Side-chain replacements in a nanobody designed against Band 4.1-like protein 4

The target is Band 4.1-like protein 4 (epb41l4a) from Danio rerio: FYCEVLLLDESKLILTTQQQGIKKSTRGSVVLDYVFSHVNLAETEYFGVRYCDRSHQTFWLDPSKTLAEHKDLIATGPPYTLYFGVKFYAEDPGKLKEEITRYQFFLQVKQDVLQGRLPCAFNISAQLAALAIQSELGDYDPYKHTAGYVSEYRFVPDQKEDLEDSIEQIHKTLLGQVPAEAENNYLAIAKTLEMYGVDLHPVFGEKQAEYFLGLTPVGVVVYKNKTQVGKYFWPRITKVYFKETQFELRVLGRDCNETSFFFDAASKTACKNLWKCCVEHHTFFRMPE

The starting nanobody, numbered sequentially along its chain, is: ELQLVESGGGLVQAGGSLTVSCAASGFTFSDYAMGWSRQAPGKERELVAMIISERVTYYADTVEGRFTISRDNAKNTLYLQMNSLKPEDTAMYYCVAGDEGAYTIVPEEYDYWGQGTQVTVSG

Modelled complex:
């Protein structure tokens, strides 16, 4: 067994039979515990390790199953590639107990912005990027940070010179913020964005119309053409069911009547994964932090 | 043949602790949502706790912070650790399991039920 775990700081943790005793009969929880110990996390409930199958579908490693029972993972290697990340996005990352937890959230959300998963308007992008620079470089220093220094870093998918100029101007105003403070300020802004903590799953509605279900910290959101067309809060969801490729979400309305919504996933595997992620979100977020 | 057998019920003083257990047989334990439902005399059934995996658990508001559900897949055994017990927790406690692909907070929608174990909390 040979596996690389990609961490949020872009480093790798190598796990092997020879060094850790990890075999296909090893449970996912053992792998997770090695990763959590390596990054020094105590607040582990927010985090997981995921993999992609040969069809580019992503899955969370199940701590209760053996690695061998993850058949779609086993089919991809050896070697295996795993990805450490935030599984459940806290509504208020500032309330996380430990700085190391907030740092991992900062790294995850920074990646979400860079990869385009968390869209930001120009002004917000400039503020976030300046805070990220303050955390990494410290205070602006005209002898170290020569003209165009921002262009050596990537913070957003389409980073143009006008944005980079704005980032530099804001960085100059952040004098004295220590890395932990800048990272917390980054999270305080990012948590307010519409797509913060949204796990998107493609589904089909009536007449094969394409939708996305977003699993969010507050509930399930239905998207059509990047527009929210439905929102169902976790406390009002009473049933999540799947059979074959059909997914059912039952919601208690304000009138105390229940309504079921049906969607189709692209495959049985995608449907089961959507169901599992949805149930995991429901159990995690039904009770406020 | 599917069987759920509870044990560990009894009489306990208010503020005390008790663990109830459920031995499961006849199906692959790790693939099913399992839980505990309770019914006091004259009251509706309540889903107290449910577990899908070690990290995926549900608790009713009435027991949150006091009860802990867990399972041992190697032994096919489900546990409910009950702490800080109150007289209002007095009920028959049933082990329940759903079909694959079912997740519900409505206790009557679980397909498999044990015979129950009585927990009595004296004040």
């Amino acid at each position: 067994f040979y596996c690389e775990v990609l961490l949020l700081d872009e480093s790798k943790l190598i796990l092997t039979t020879q060094q850790q005793g990890i075999k296909k009969s090893t449970r996912g929880s053992v792998v997770l515990d090695y990763v959590f110990s390596h990054v020094n996390l105590a607040e582990t409930e927010y985090f997981g390790v995921r993999y992609c199958d040969r069809s580019h579908q992503t899955f969370w490693l199940d701590p209760s199953k053996t690695l061998a029972e993850h058949k779609d993972l086993i089919a991809t290697g050896p070697p295996y590639t795993l990805y450490f990340g935030v599984k459940f996005y806290a509504e208020d990352p500032g309330k996380l107990k430990e700085e190391i937890t907030r740092y991992q959230f900062f790294l995850q959300v920074k990646q979400d912005v860079l990869q385009g998963r968390l869209p930001c308007a120009f002004n917000i992008s400039a503020q976030l990027a300046a805070l990220a620079i303050q955390s990494e470089l410290g205070d602006y220093d005209p002898y170290k940070h020569t003209a165009g220094y921002v262009s050596e870093y990537r913070f957003v998918p389409d980073q143009k010179e006008d944005l980079e100029d704005s980032i530099e101007q804001i960085h100059k105003t952040l004098l004295g913020q220590v890395p932990a403070e800048a990272e917390n300020n980054y999270l305080a802004i990012a948590k307010t964005l519409e797509m913060y903590g949204v796990d998107l799953h493609p589904v089909f509605g009536e007449k094969q119309a394409e939708y996305f279900l977003g699993l969010t910290p507050v509930g399930v959101v239905v998207y059509k053409n990047k527009t929210q067309v439905g929102k169902y809060f976790w406390p009002r969801i009473t049933k999540v069911y799947f059979k074959e490729t059909q997914f059912e979400l039952r919601v208690l309305g304000r009138d105390c009547n229940e309504t079921s919504f049906f969607f189709d996933a692209a495959s049985k595997t995608a449907c089961k994964n959507l169901w599992k992620c949805c149930v995991e979100h429901h159990t995690f977020f039904r009770m406020p932090e | 043949e599917l069987q759920l057998v509870e044990s560990g019920g009894g009489l306990v003083q208010a503020g005390g602790s008790l663990t109830v257990s459920c031995a499961a047989s006849g199906f692959t334990f790790s693939d099913y949502a399992m839980g505990w439902s309770r019914q006091a005399p004259g009251k509706e059934r309540e889903l107290v706790a449910m577990i899908i995996s070690e990290r995926v658990t549900y608790y009713a508001d009435t027991v949150e912070g006091r009860f802990t559900i867990s399972r041992d897949n190697a032994k096919n055994t489900l546990y409910l650790q009950m702490n800080s017990l109150k007289p209002e927790d007095t009920a028959m406690y049933y082990c329940v399991a759903g079909d694959e692909g079912a997740y519900t907070i409505v206790p009557e929608e679980y397909d498999y039920w044990g015979q129950g174990t009585q927990v009595t909390v004296s004040g």

All structures and binding outcomes here are computed predictions, and none comes from an experiment.

Does the V56->N variant bind the target better or worse than the starting nanobody? Neither; predicted binding is about the same. In the binder's CDR2, valine rests against target E280 and T283. Asparagine keeps E280 and exchanges T283 for target F88, apparently an even trade. The starting design remains the current lead.

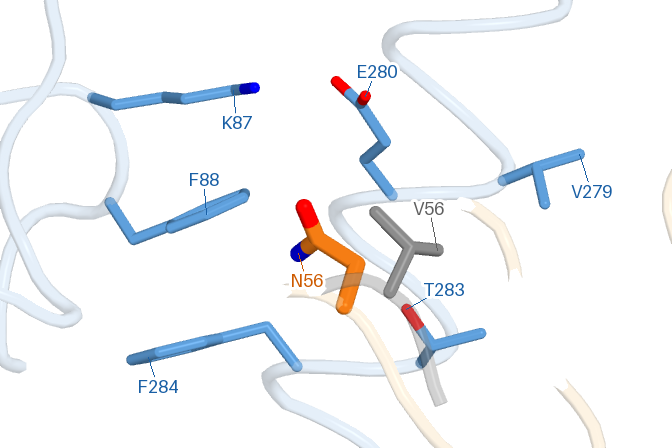
V56->N is shown with the old side chain gray, the new one orange, and target residues including F88, E280 and T283 blue. Each close-up shows one of several predicted models, with close polar atoms joined by dashes; the text follows the consensus of the predictions, so the two can differ.

Does the V56->Y variant lose affinity for the target? No, predicted affinity is preserved. Tyrosine also gives up target T283, lying against F88 and E280 and forming a hydrogen bond to K87. Binder E54 gains a salt bridge with target R27, but the additions bring no net benefit, and the current lead stays.

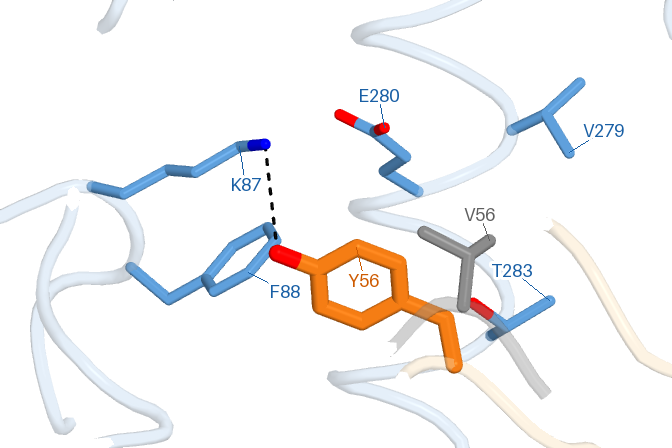
V56->Y is shown with target K87, F88, E280 and T283.

Is V56->S likely to hurt the interaction? No, it is predicted to help. Serine retains only the contact with target E280, while elsewhere binder N73 gains a hydrogen bond to target S64 and binder T104 meets target K239. The smaller side chain may let other parts of the binder settle. This variant becomes the current lead.

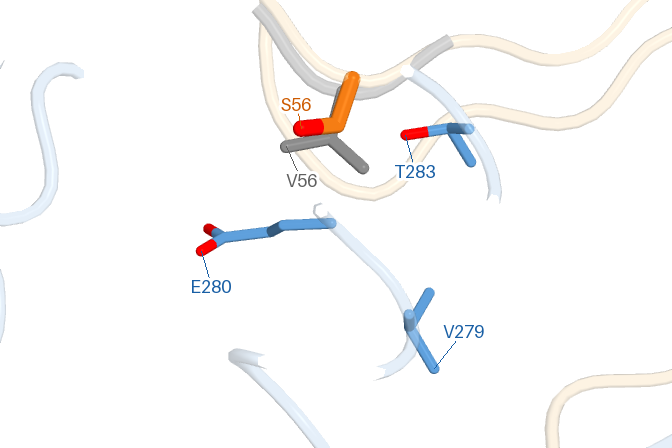
V56->S is shown with target V279, E280 and T283.

Does I52->R make the current lead a weaker binder? Yes, it is predicted to be far weaker. This CDR2 isoleucine sits against V279 on a target helix, whereas arginine meets target W275 in a shifted pose. Binder D31 loses its salt bridges to target K65 and K272, and binder N73 its bond to target S64. A long, positive side chain may fit poorly near these lysines, and the replacement is dropped.

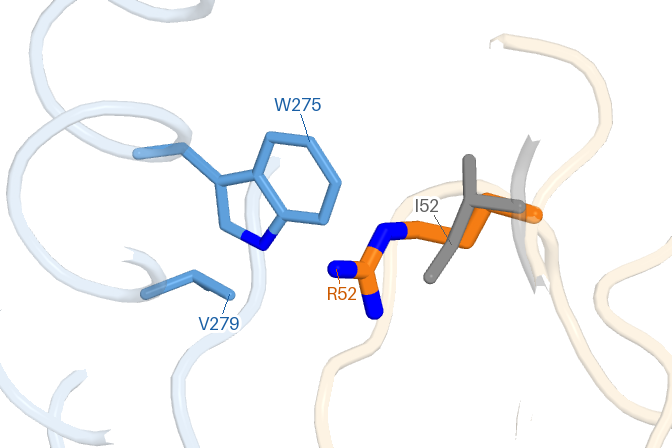
I52->R is shown with target W275 and V279, the old binder laid onto the new pose.

Does the I52->W variant bind better or worse than the current lead? Far worse; predicted binding drops sharply. The binder can no longer be placed reliably, so there are no new contacts to interpret. Tryptophan is hydrophobic like isoleucine, which suggests that its bulk is the difficulty near target V279. The current lead is unchanged.

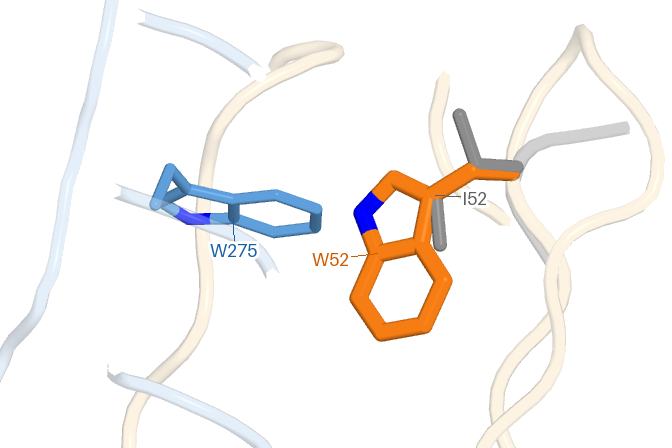
I52->W is shown with target W275, the old binder laid onto the new pose.

Does the G101->M variant lose affinity? Yes, a large loss is predicted. This CDR3 glycine uses its backbone to hydrogen-bond with target W275 and the backbone of target F242. With methionine, no dependable binding arrangement emerges. Such a close approach probably leaves little room for a side chain, and glycine stays.

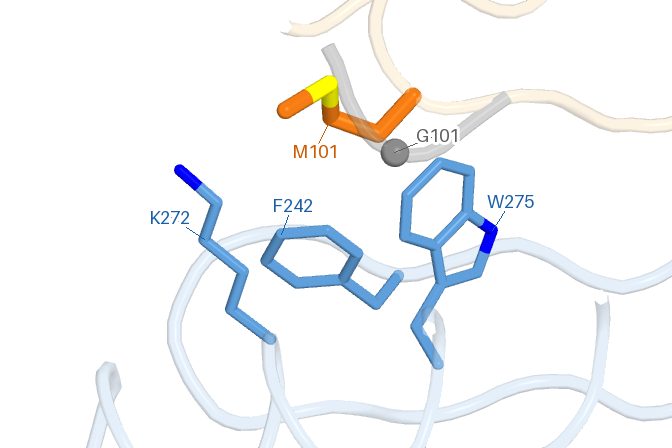
G101->M is shown with target F242, K272 and W275.

Is I52->T likely to hurt the interaction? No, it is expected to help greatly. The pose shifts, and threonine lies against target W275 instead of V279. Binder D31 and N73 lose the same bonds as with arginine, but now binder E54 forms a salt bridge with target K65 and touches K272, despite nearing the like-charged target D62.

Since arginine also reaches target W275, that contact alone cannot explain the gain. A compact residue plausibly lets the binder seat more favorably. This step gives the new current lead, carrying T52 and S56.

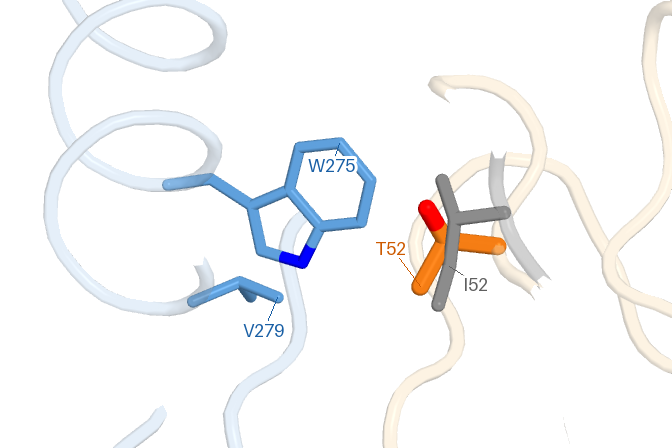
I52->T is shown with target W275 and V279, the old binder laid onto the new pose.

Do Y59->W and V106->Q together make a weaker binder? Not weaker, just equivalent in the prediction. Binder W59 keeps a backbone hydrogen bond to target R286 and adds contact with M287. Where binder V106 only grazes target R250, glutamine hydrogen-bonds to both R250 and E258. These gains may be offset because binder I105 loses its backbone pairing with target T238, and binder T104 its bond to R250. Neither replacement is kept.

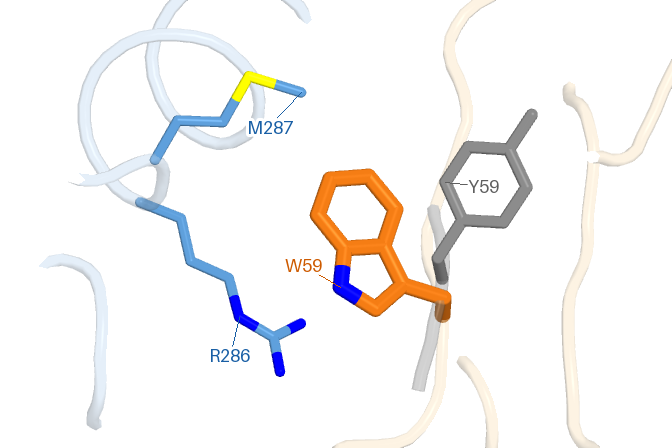
Y59->W is shown with target R286 and M287.

Does the variant with Y103->F and V106->F bind better or worse than the current lead? Worse; predicted binding falls steeply. Binder F103 still sits against target V240, V279 and H282, but without the hydroxyl it loses the hydrogen bond to H282. Binder F106 meets target T238 instead of brushing R250. The bonds from binder G101 to target F242 and from binder T104 to target R250 also disappear. The hydroxyl may matter, but this step cannot separate the replacements, and both are dropped.

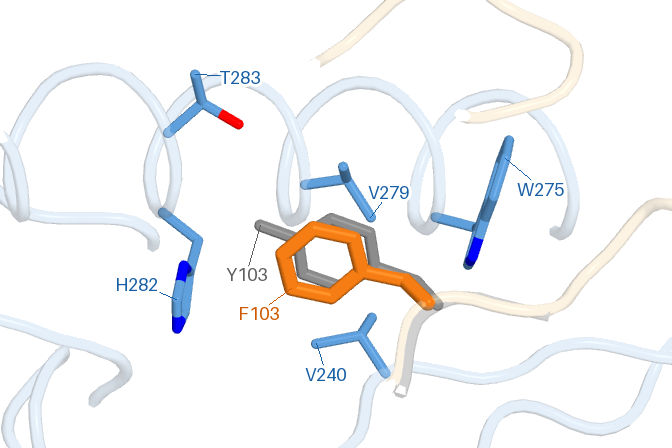
Y103->F is shown with target V240, V279 and H282.

Does the variant with T52->W and T57->H lose affinity? Yes, much of its predicted affinity is lost. In the current lead, binder T52 rests on target W275 and the backbone of binder T57 hydrogen-bonds to target T283. The variant has no trustworthy placement to compare. The earlier tryptophan result makes bulk at position 52 a likely cause, although histidine may contribute. Neither is carried forward.

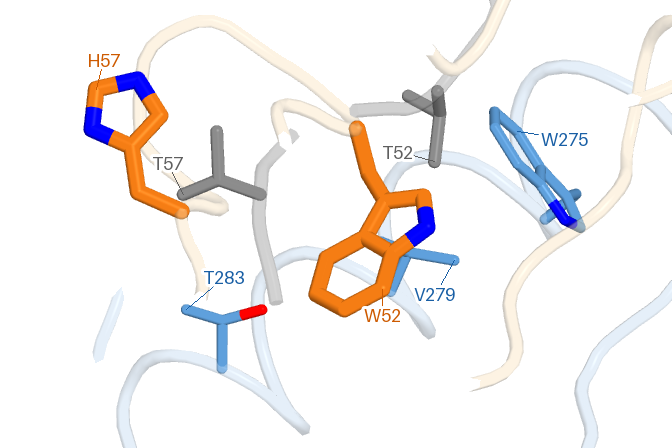
T52->W and T57->H are shown with target W275, V279 and T283.

Are A102->T and V106->H likely to hurt the interaction? No, together they are predicted to help. Binder T102, like alanine before it, only skims target V240, Y241 and W275. Binder H106 exchanges valine's faint contact with target R250 for packing and a hydrogen bond with target E258, whose carboxylate suits a donor. Hydrogen bonds from binder Y59 to target R286 and from binder T104 to target R250 are lost. Histidine makes the more visible change, but the credit belongs to the pair, and both join the current lead.

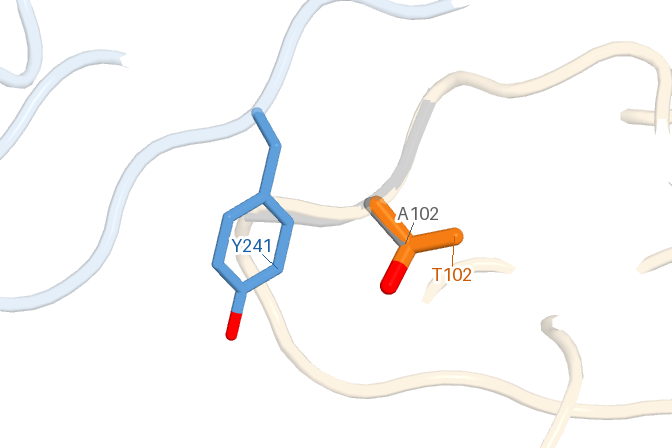
A102->T is shown with target Y241.

Does S56->H make a weaker binder? No, its modelled strength is equivalent. Serine now only brushes the target helix, whereas histidine lies against its W275, K276, V279 and E280 and hydrogen-bonds to E280. Meanwhile binder E54 loses its packing against target K276, and binder E64 takes over from binder D61 in the salt bridge to target R286. The broader contact brings no clear advantage, so serine stays.

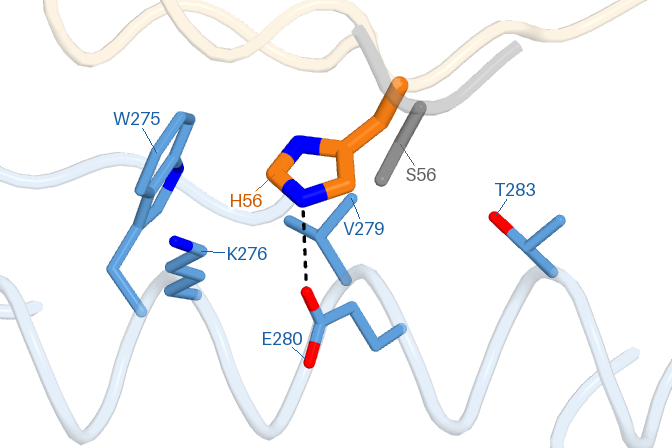
S56->H is shown with target W275, K276, V279 and E280.

Does the I105->S variant bind better or worse than the current lead? Neither; it is predicted to bind about as well. Isoleucine packs against target T238 and pairs with its backbone, while serine scarcely reaches it. Among other rearrangements, binder T104 regains its hydrogen bond to target R250 and the backbone of binder T57 bonds to target R286, which may compensate. Isoleucine is retained.

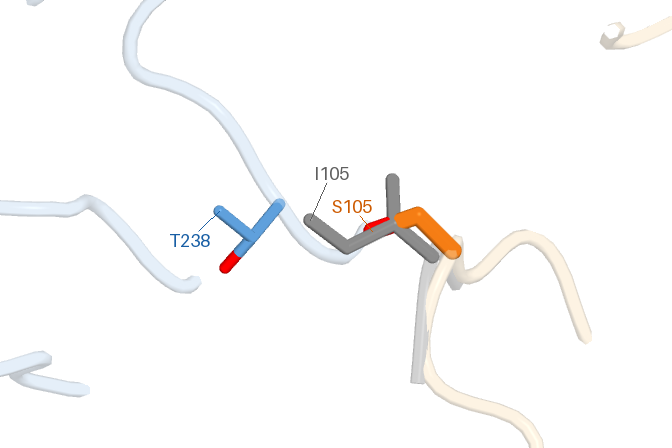
I105->S is shown with target T238.

Does the variant with T57->Q and T104->D lose affinity? No, computed affinity is preserved. Binder position 57 has only glancing contact with target T283 either way. Binder D104 keeps threonine's contact with target K239 and adds a salt bridge to R250, a natural match of charges. However, binder Y58 and D61 both let go of target R286, perhaps cancelling the benefit. Neither replacement is kept.

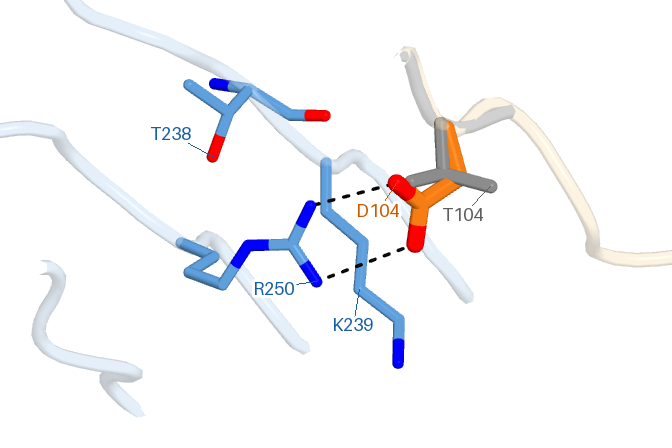
T104->D is shown with target T238, K239 and R250.

The best design overall carries I52->T, V56->S, A102->T and V106->H, and is predicted to bind far better than the start: ELQLVESGGGLVQAGGSLTVSCAASGFTFSDYAMGWSRQAPGKERELVAMITSERSTYYADTVEGRFTISRDNAKNTLYLQMNSLKPEDTAMYYCVAGDEGTYTIHPEEYDYWGQGTQVTVSG

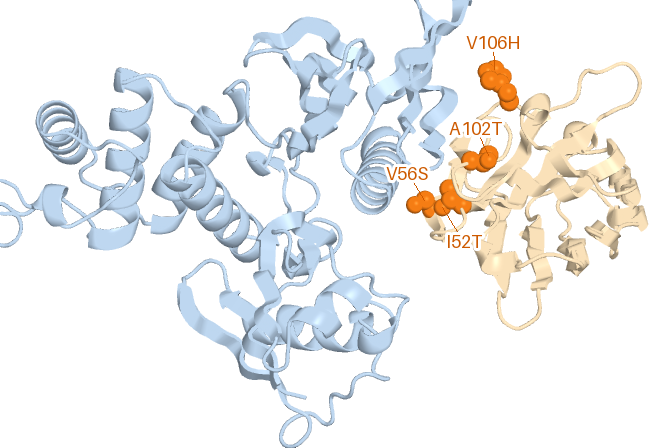
The whole final complex is shown with the target pale blue, the binder pale orange, and side chains that differ from the start as orange spheres.

The predictions favor a CDR3 that pairs its backbone with a target strand, joining binder G101, Y103 and I105 to target F242, V240 and T238. Glycine appears to suit position 101, and tyrosine is the safer choice at 103, where it bonds to target H282, while 105 tolerates serine. Binder T102 and H106 are favored as a pair, with histidine reaching target E258.

In CDR2, the predictions favor a compact threonine at 52 against target W275. Position 56 is more forgiving: serine improves on valine, and histidine later matches serine. Acidic binder residues meet the surrounding positive charges, although none is varied here. Binder E54 pairs with target K65, K272 and K276, binder D61 with target R286, binder E100 with target K272, and binder E109 with target K239 and R250.

The choices predicted to harm binding are arginine or tryptophan at binder position 52, methionine at 101, and phenylalanine at 103 and 106 together. An added hydrogen bond or salt bridge often leaves predicted binding unchanged, so each is best weighed against what the rest of the interface gives up.